# Tuning a minibinder against a VOC domain protein

The target is a VOC domain-containing protein from Pseudomonadota.

Target sequence: MNTATLTTQATTNQQGSQLKLDSFAHVSFPCRDLVEGRRFYVEVLGAVVRVDTPTFLSFRIAGVDLGIGTEGLAWPERVAEYPHAAFFVDAANFQAARRWLPQCGIPISEAWTRSGVEALMFFRDPSGNLIELFCKEGVPGADRLPRSGPAGHGKTVDLGKLWYDQWQLPD

Starting binder: GVEEKIKILKEQQKAVQEAMEEAKKMLKEAEGDSELRSILYDLIFELDQQEDALEYEIQYLKHGGNITEYMRKHPPF

Predicted structure:
């Protein structure tokens, strides 16, 4: 008797969710201009193109797949302000990114912390998709960064200042 | 009353803050122990969330049950 078949039926008759997820596959963002988007993700973020079509691109970046695309989506004049993706970075790369992103013409937020251990920052891609860099520890002076939330110093990052209408990779 | 409830919440928040400071001290002492450091990071994260939740509850009571504008100015993340 095949016990695997019985186990499968038993798992479908259970309390709570009947959905089993195996792994994370990808995230997708809306994109206003695929040529511009490709340049940002490859040249600024170091992504590697995996799929390149007239209506979407797929990248490998930081161990995950990320897509940008224009076809089949209602493209708003502006993406929603808060939805974002976050990447872990180490302390050296966090500090390097704070120099590199402005050199690439990308506005960045002030660095902030939750507990005084980590350091975090926001920026947007040229289509306005919000991206976060999350450093778990090791940035010098992280304990003196503004804390988010009501219990700390109440620092609020102004996500609206991160928008930009025109982008060209500086020479 | 409301003032007594706020006092209790502030006492709970102080205890969370003290626990978080102790966890941070343990983190400094846990160099080279990646499993313990991972546990301590998760604990510090949870304590930070609890501290924020207590502050929102305190502010809820102070603002007569409507903190929509307060939360917009002081988001948790």

All structures and binding outcomes here are computer predictions, not measurements.

## Helix 2 and the C-terminal tail

For the first mutant, F45Y+K73T+F77A, predicted binding is weakened relative to the working design, which for now is the starting binder. Before the change, binder F45 in helix 2 grazes target R114, the backbone of K73 in helix 3 hydrogen-bonds to target T156, and F77 in the tail rests on target W112. The mutant cannot be placed reliably, so the cause stays open.

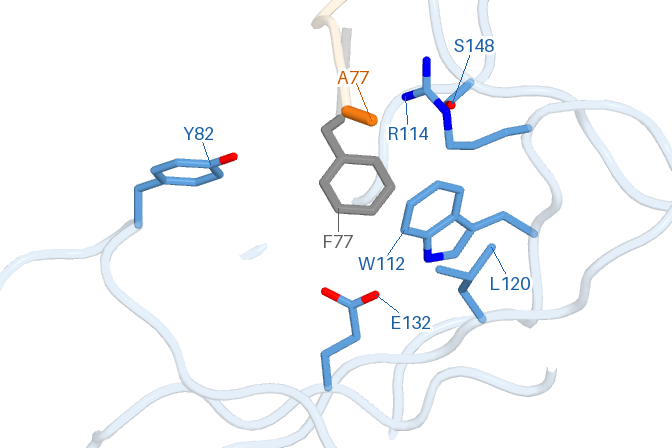
F77A overlaid on the earlier pose near target W112, R114 and L120, with the old side chain gray, the new one orange and target residues blue. These views use one predicted model apiece and draw its polar contacts as dashes; some don't hold up in repeat predictions, and the text doesn't count them.

K24Y+F45P+D48I is likely detrimental to binding. Binder K24 in helix 1 hydrogen-bonds to the backbone of target S115, and D48 forms salt bridges with target R114 and R147. The mutant's placement is uncertain, but it removes both charges, and a proline may distort helix 2.

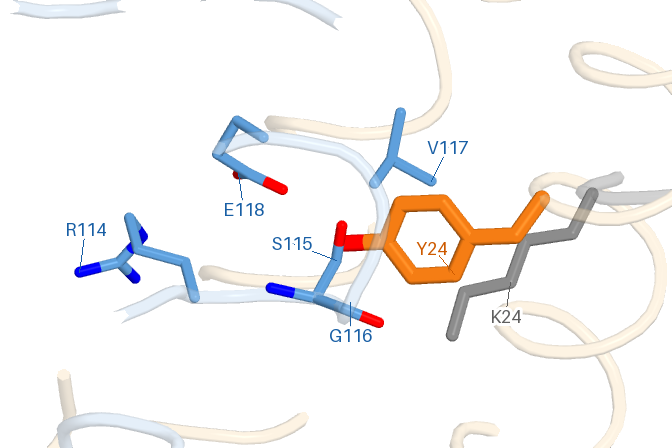
K24Y overlaid on the earlier pose beside target S115 and V117.

With Y41L+D48S+F77A, the predicted hold on the target is firmer. Binder Y41 touched target V117 and hydrogen-bonded to E137; leucine instead lies against target K136 and E137. S48 trades the aspartate's salt bridges for hydrogen bonds to target R114, and A77 still reaches target W112.

Binder D42 gains a salt bridge with target K136 and F45 settles against target R114 and F134, although P75 loses its contacts with target G149 and T156. Smaller side chains may let helix 2 sit more snugly, but no single substitution can take the credit. This mutant becomes the working design.

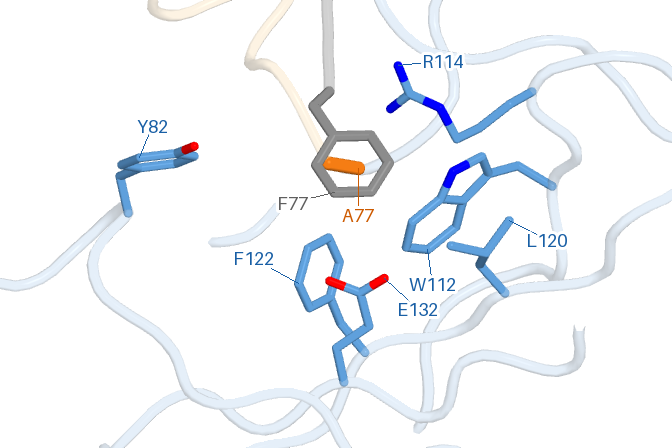
F77A among target W112, R114, L120 and F122.

The binder bearing L41Y+F45Y+E51D is predicted to engage the target less tightly than the working design. It enlarges the side chains facing target K136 and F134 and shortens the acid that pairs with target R147. Crowding or lost reach could be responsible, but no dependable structure emerges to tell them apart.

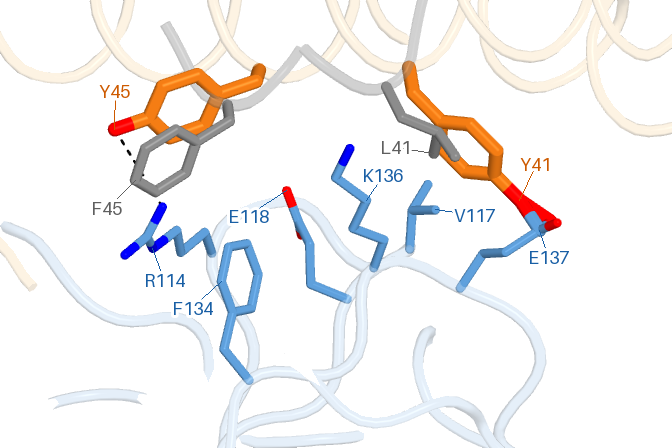
L41Y and F45Y near target F134, K136 and E137.

## Helix 1 and the adjoining loop

Given D33N, the binder is expected to bind as before. Neither aspartate nor asparagine makes lasting target contact from this loop, which probably explains why the charge is dispensable. The working design keeps D33.

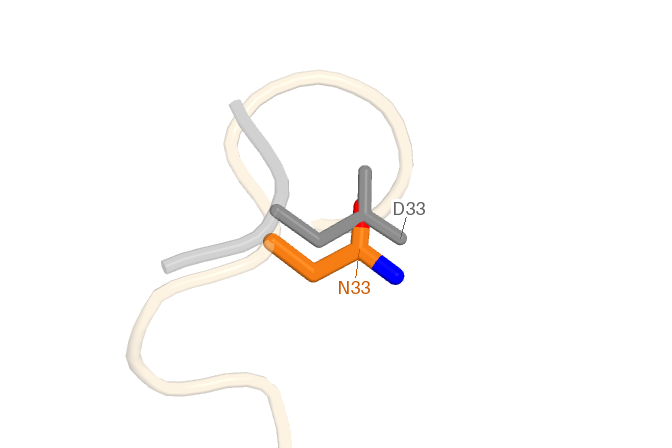
D33N, with no target residue near enough to draw.

K24Y alone greatly hinders predicted binding. Binder K24 hydrogen-bonds to the backbone of target S115 and leans on target V117, whereas the mutant has no trustworthy bound structure. A slender, flexible lysine probably reaches that backbone in a way a rigid ring cannot.

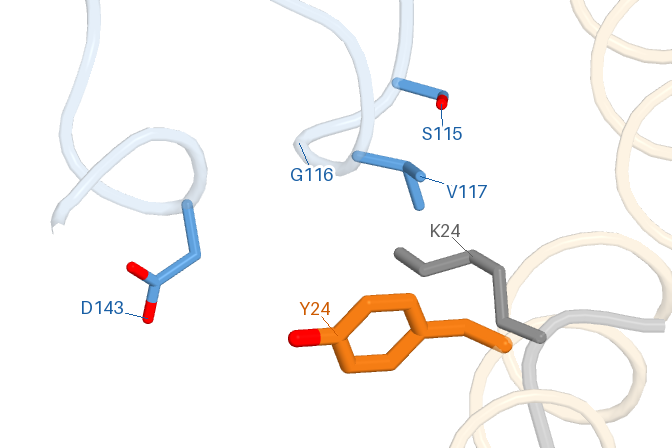
K24Y next to target S115, G116 and V117.

## Helix 2 and its neighbors along the target's loops

The computed verdict on F45Y+E51D+Y70F is weakened binding. Binder Y45 keeps target F134 but loses the contact phenylalanine made with target R114. D51 retains the salt bridge to target R147, F70 stays against target P150, and E55 gains a hydrogen bond to target H153. With so much preserved, the contacts do not clearly explain the decline.

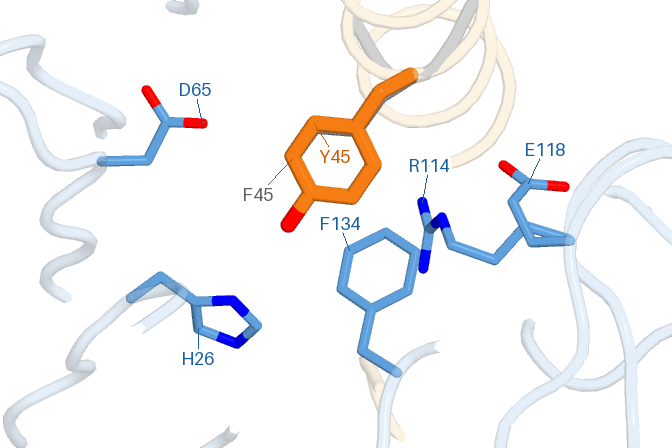
F45Y near target R114, E118 and F134, with the old binder overlaid on the new pose.

F45V+S48D+E55R is likely to be highly detrimental. It removes the ring resting on target F134, replaces the serine bonded to target R114, and reverses a charge beside target P150, A151 and H153. The mutant's position is unresolved, though an added arginine may be unwelcome on a surface already carrying target R114 and R147.

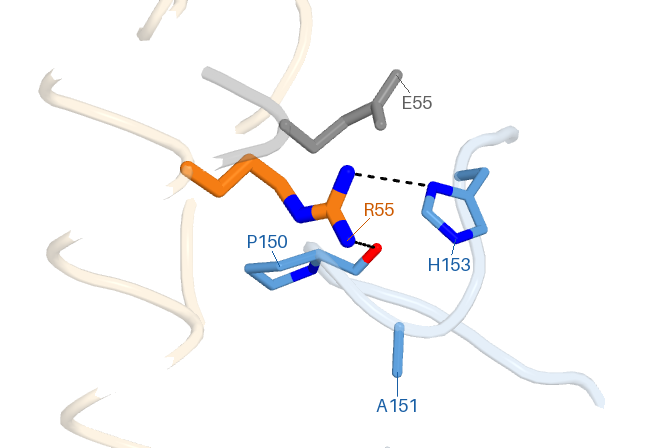
E55R beside target P150, A151 and H153.

With R37Q+Q49E+D52W, the modelled grip is much looser. Binder R37 pairs with target E137, Q49 brushes target R114, and D52 both pairs with that arginine and hydrogen-bonds to the backbone of target A151. No reliable complex results. Plausibly, the lost salt bridges and a bulky tryptophan against the target's loop all cost something.

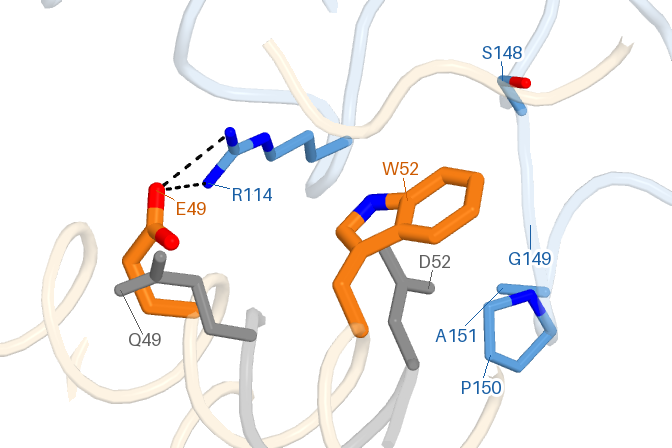
D52W and Q49E near target R114, P150 and A151.

The L27H+R37H+Y56L mutant is predicted to engage the target less tightly. Both histidines hydrogen-bond to target E137, replacing a faint contact from binder L27 and a salt bridge from R37. L56 rests on target P150 as tyrosine did.

Binder I44, S48 and D52 pick up contacts, but L41 and D42 lose target K136, and F45 loses target F134. Hydrogen bonds from mostly neutral histidines may be a poor exchange for charge pairs.

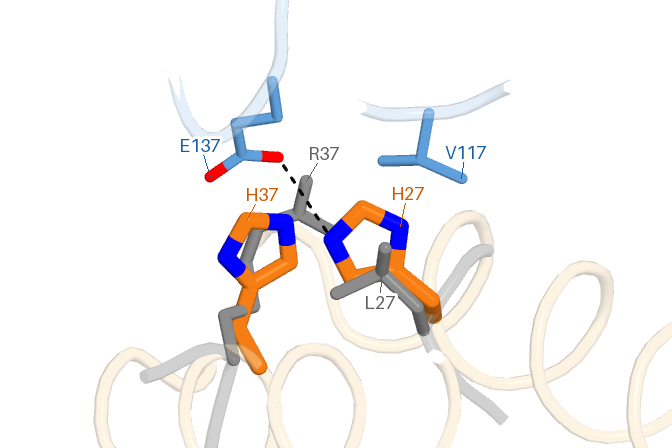
L27H and R37H facing target V117 and E137.

F45D+Y56I+H74L hinders binding in the prediction. Binder F45 lies against target R114 and F134, Y56 against target P150, and H74 against target P150 and H153 while hydrogen-bonding to the backbone of G154. The new arrangement is uncertain, but aspartate should suit an aromatic partner poorly, and leucine's side chain cannot hydrogen-bond.

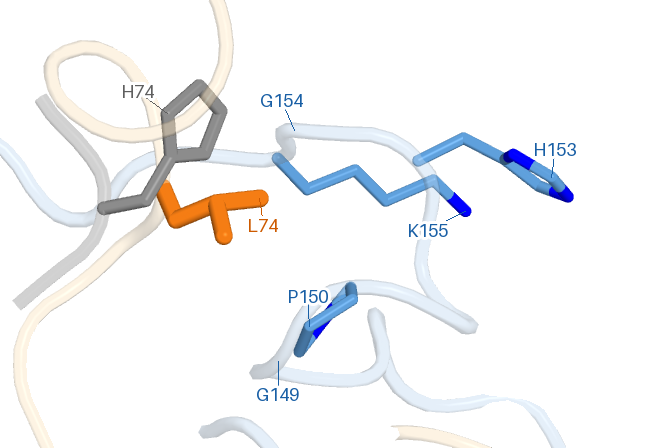
H74L beside target P150, H153 and G154.

For M20I+F45Y+K73T, predicted binding is improved. Binder I20 only skims target S115, as methionine did. Y45 now lies against target F88 as well as F134, rather than R114, and T73 touches target K155 where lysine had no lasting partner.

Binder S48 gives up its hydrogen bonds to target R114 while Q49 gains one, and L41 loses target K136. Binder Y70 bonds to the backbone of target P150, and P75 meets target L159. The broader aromatic contact and closer tail may explain the gain. F45Y and K73T both appeared in the first mutant, so their value seems to depend on context. All three substitutions enter the working design.

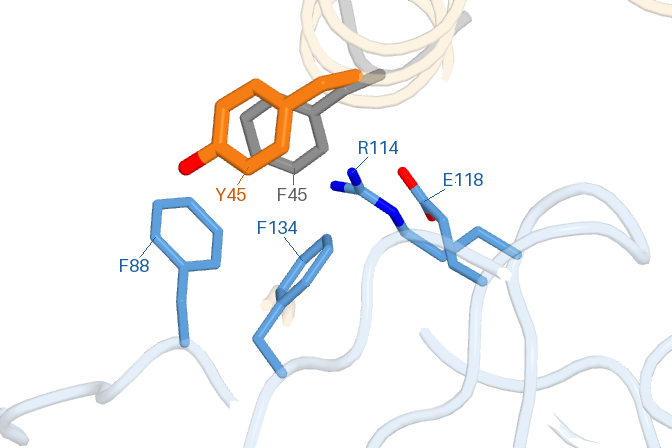
F45Y among target F88, R114, E118 and F134.

## The tail and the three helices

Carrying D42S+P75T+P76H, the binder is likely to bind far worse. Binder D42 pairs with target K136, P75 nestles among target Y82, F122, V157 and L159, and P76 touches target Y82 and P150. The mutant cannot be positioned with confidence. Besides giving up the salt bridge, it loses prolines that probably stiffen the tail and suit this hydrophobic patch.

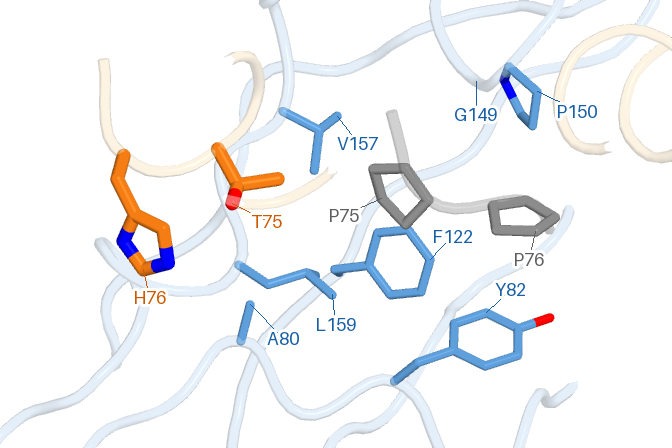
P75T and P76H overlaid on the earlier pose near target Y82, F122, V157 and L159.

E51Y+D52A+P75E makes the predicted hold much looser. It removes the acid paired with target R147, removes the side chain bonded to the backbone of target A151, and puts a charge into the hydrophobic site of binder P75. Any of these could be costly, and there is no credible structure to separate them.

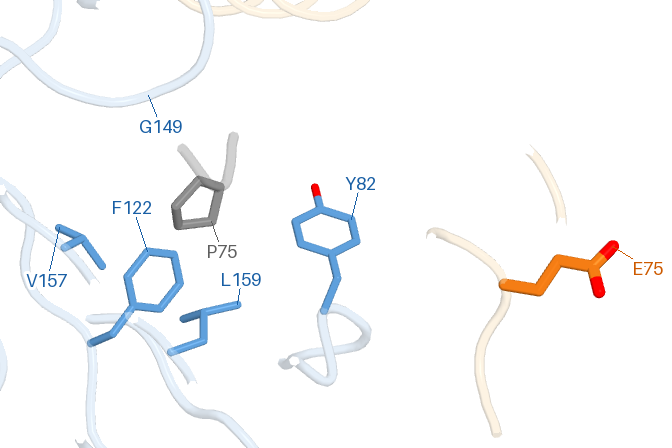
P75E overlaid on the earlier pose among target Y82, F122, V157 and L159.

The binder bearing L9A is computed to engage the target less tightly. Neither residue at this helix 1 position makes sustained target contact, so the interface offers no explanation. Leucine may help support the binder's own fold.

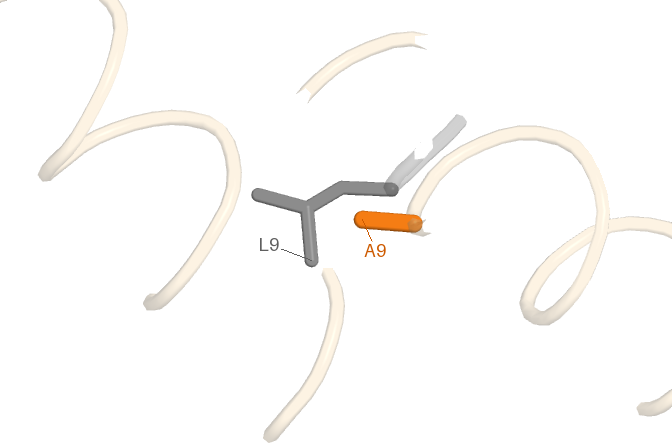
L9A, with no target residue within drawing range.

With Y56L alone, the binder is expected to bind more readily. Leucine sits against target P150 just as tyrosine did, so the contacts do not reveal why; a compact hydrophobic side chain may simply fit the proline ring better. This substitution was earlier part of a weaker triple mutant, showing how companions can mask a benefit. It joins the working design.

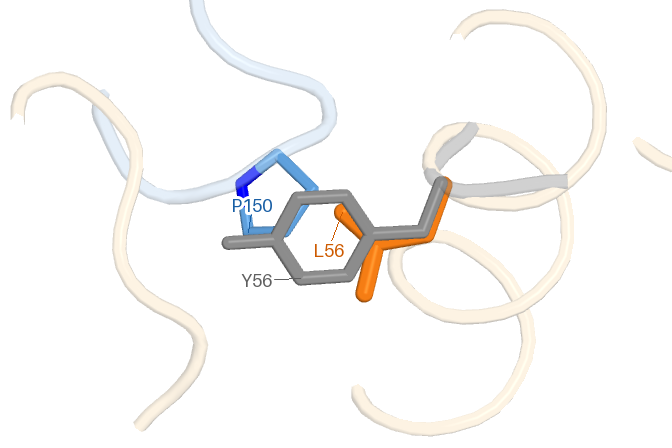
Y56L next to target P150.

E46L+Q49L+R72M strongly hinders predicted binding. Binder position 46 stays out of steady contact, while L49 loses glutamine's hydrogen bond to target R114. Binder R72 had a backbone hydrogen bond to target L159 and lay against L159 and G160; methionine touches target E81 instead.

Some earlier contacts return, including the salt bridge from binder D52 to target R114, but Y45 loses target F88 and A77 loses target H84 and F134. The tail appears to shift from its seat, and the mutant is set aside.

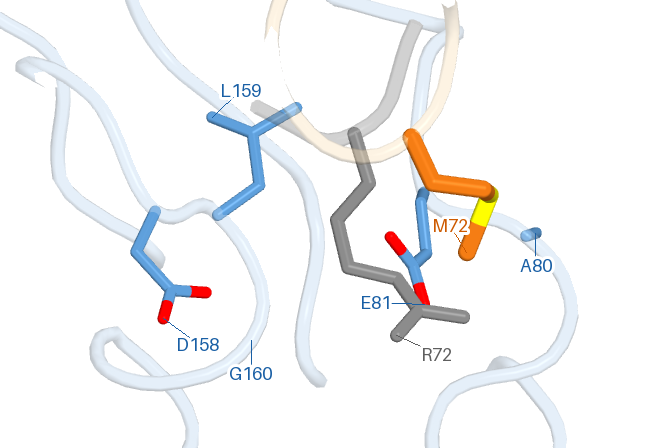
R72M near target E81, L159 and G160.

## The interface as a whole

The best design carries M20I+Y41L+F45Y+D48S+Y56L+K73T+F77A. It is predicted to bind far better than the starting binder, with a confidently modelled interface.

Final binder: GVEEKIKILKEQQKAVQEAIEEAKKMLKEAEGDSELRSILLDLIYELSQQEDALELEIQYLKHGGNITEYMRTHPPA

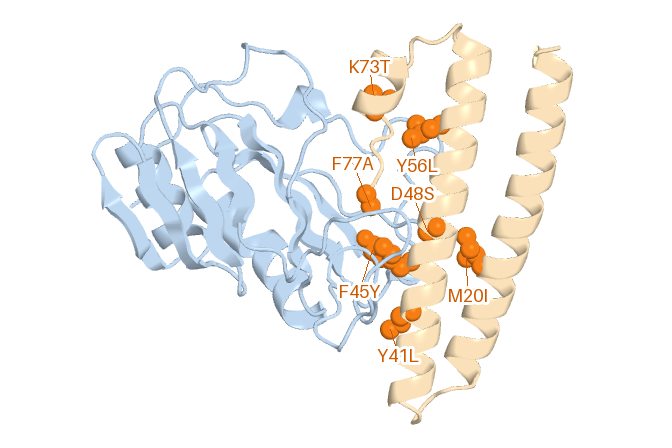
The final complex, with the target pale blue, the binder pale orange and side chains that differ from the start as orange spheres.

The predictions favor a binder whose helix 2 matches the target's charges: R37 for target E137, D42 for target K136 and E51 for target R147. Between these, they favor leucine at binder position 41, an aromatic ring at 45 against target F88 and F134, and neutral polar S48 and Q49 beside target R114. The target's P150 and A151 suit binder D52, E55 and Y70, with leucine preferred to tyrosine at 56.

At the edges, the models favor binder K24 reaching the backbone of target S115, R72 lying along target L159, and H74 bonding to target G154. In the tail, they favor prolines at 75 and 76 against the hydrophobic patch around target Y82, followed by a small A77.

They argue against tyrosine at binder position 24 and against trimming L9 to alanine. Broken charge pairs, loss of the ring at 45 and polar replacements for the tail prolines also look best avoided, though that evidence comes only from combined substitutions.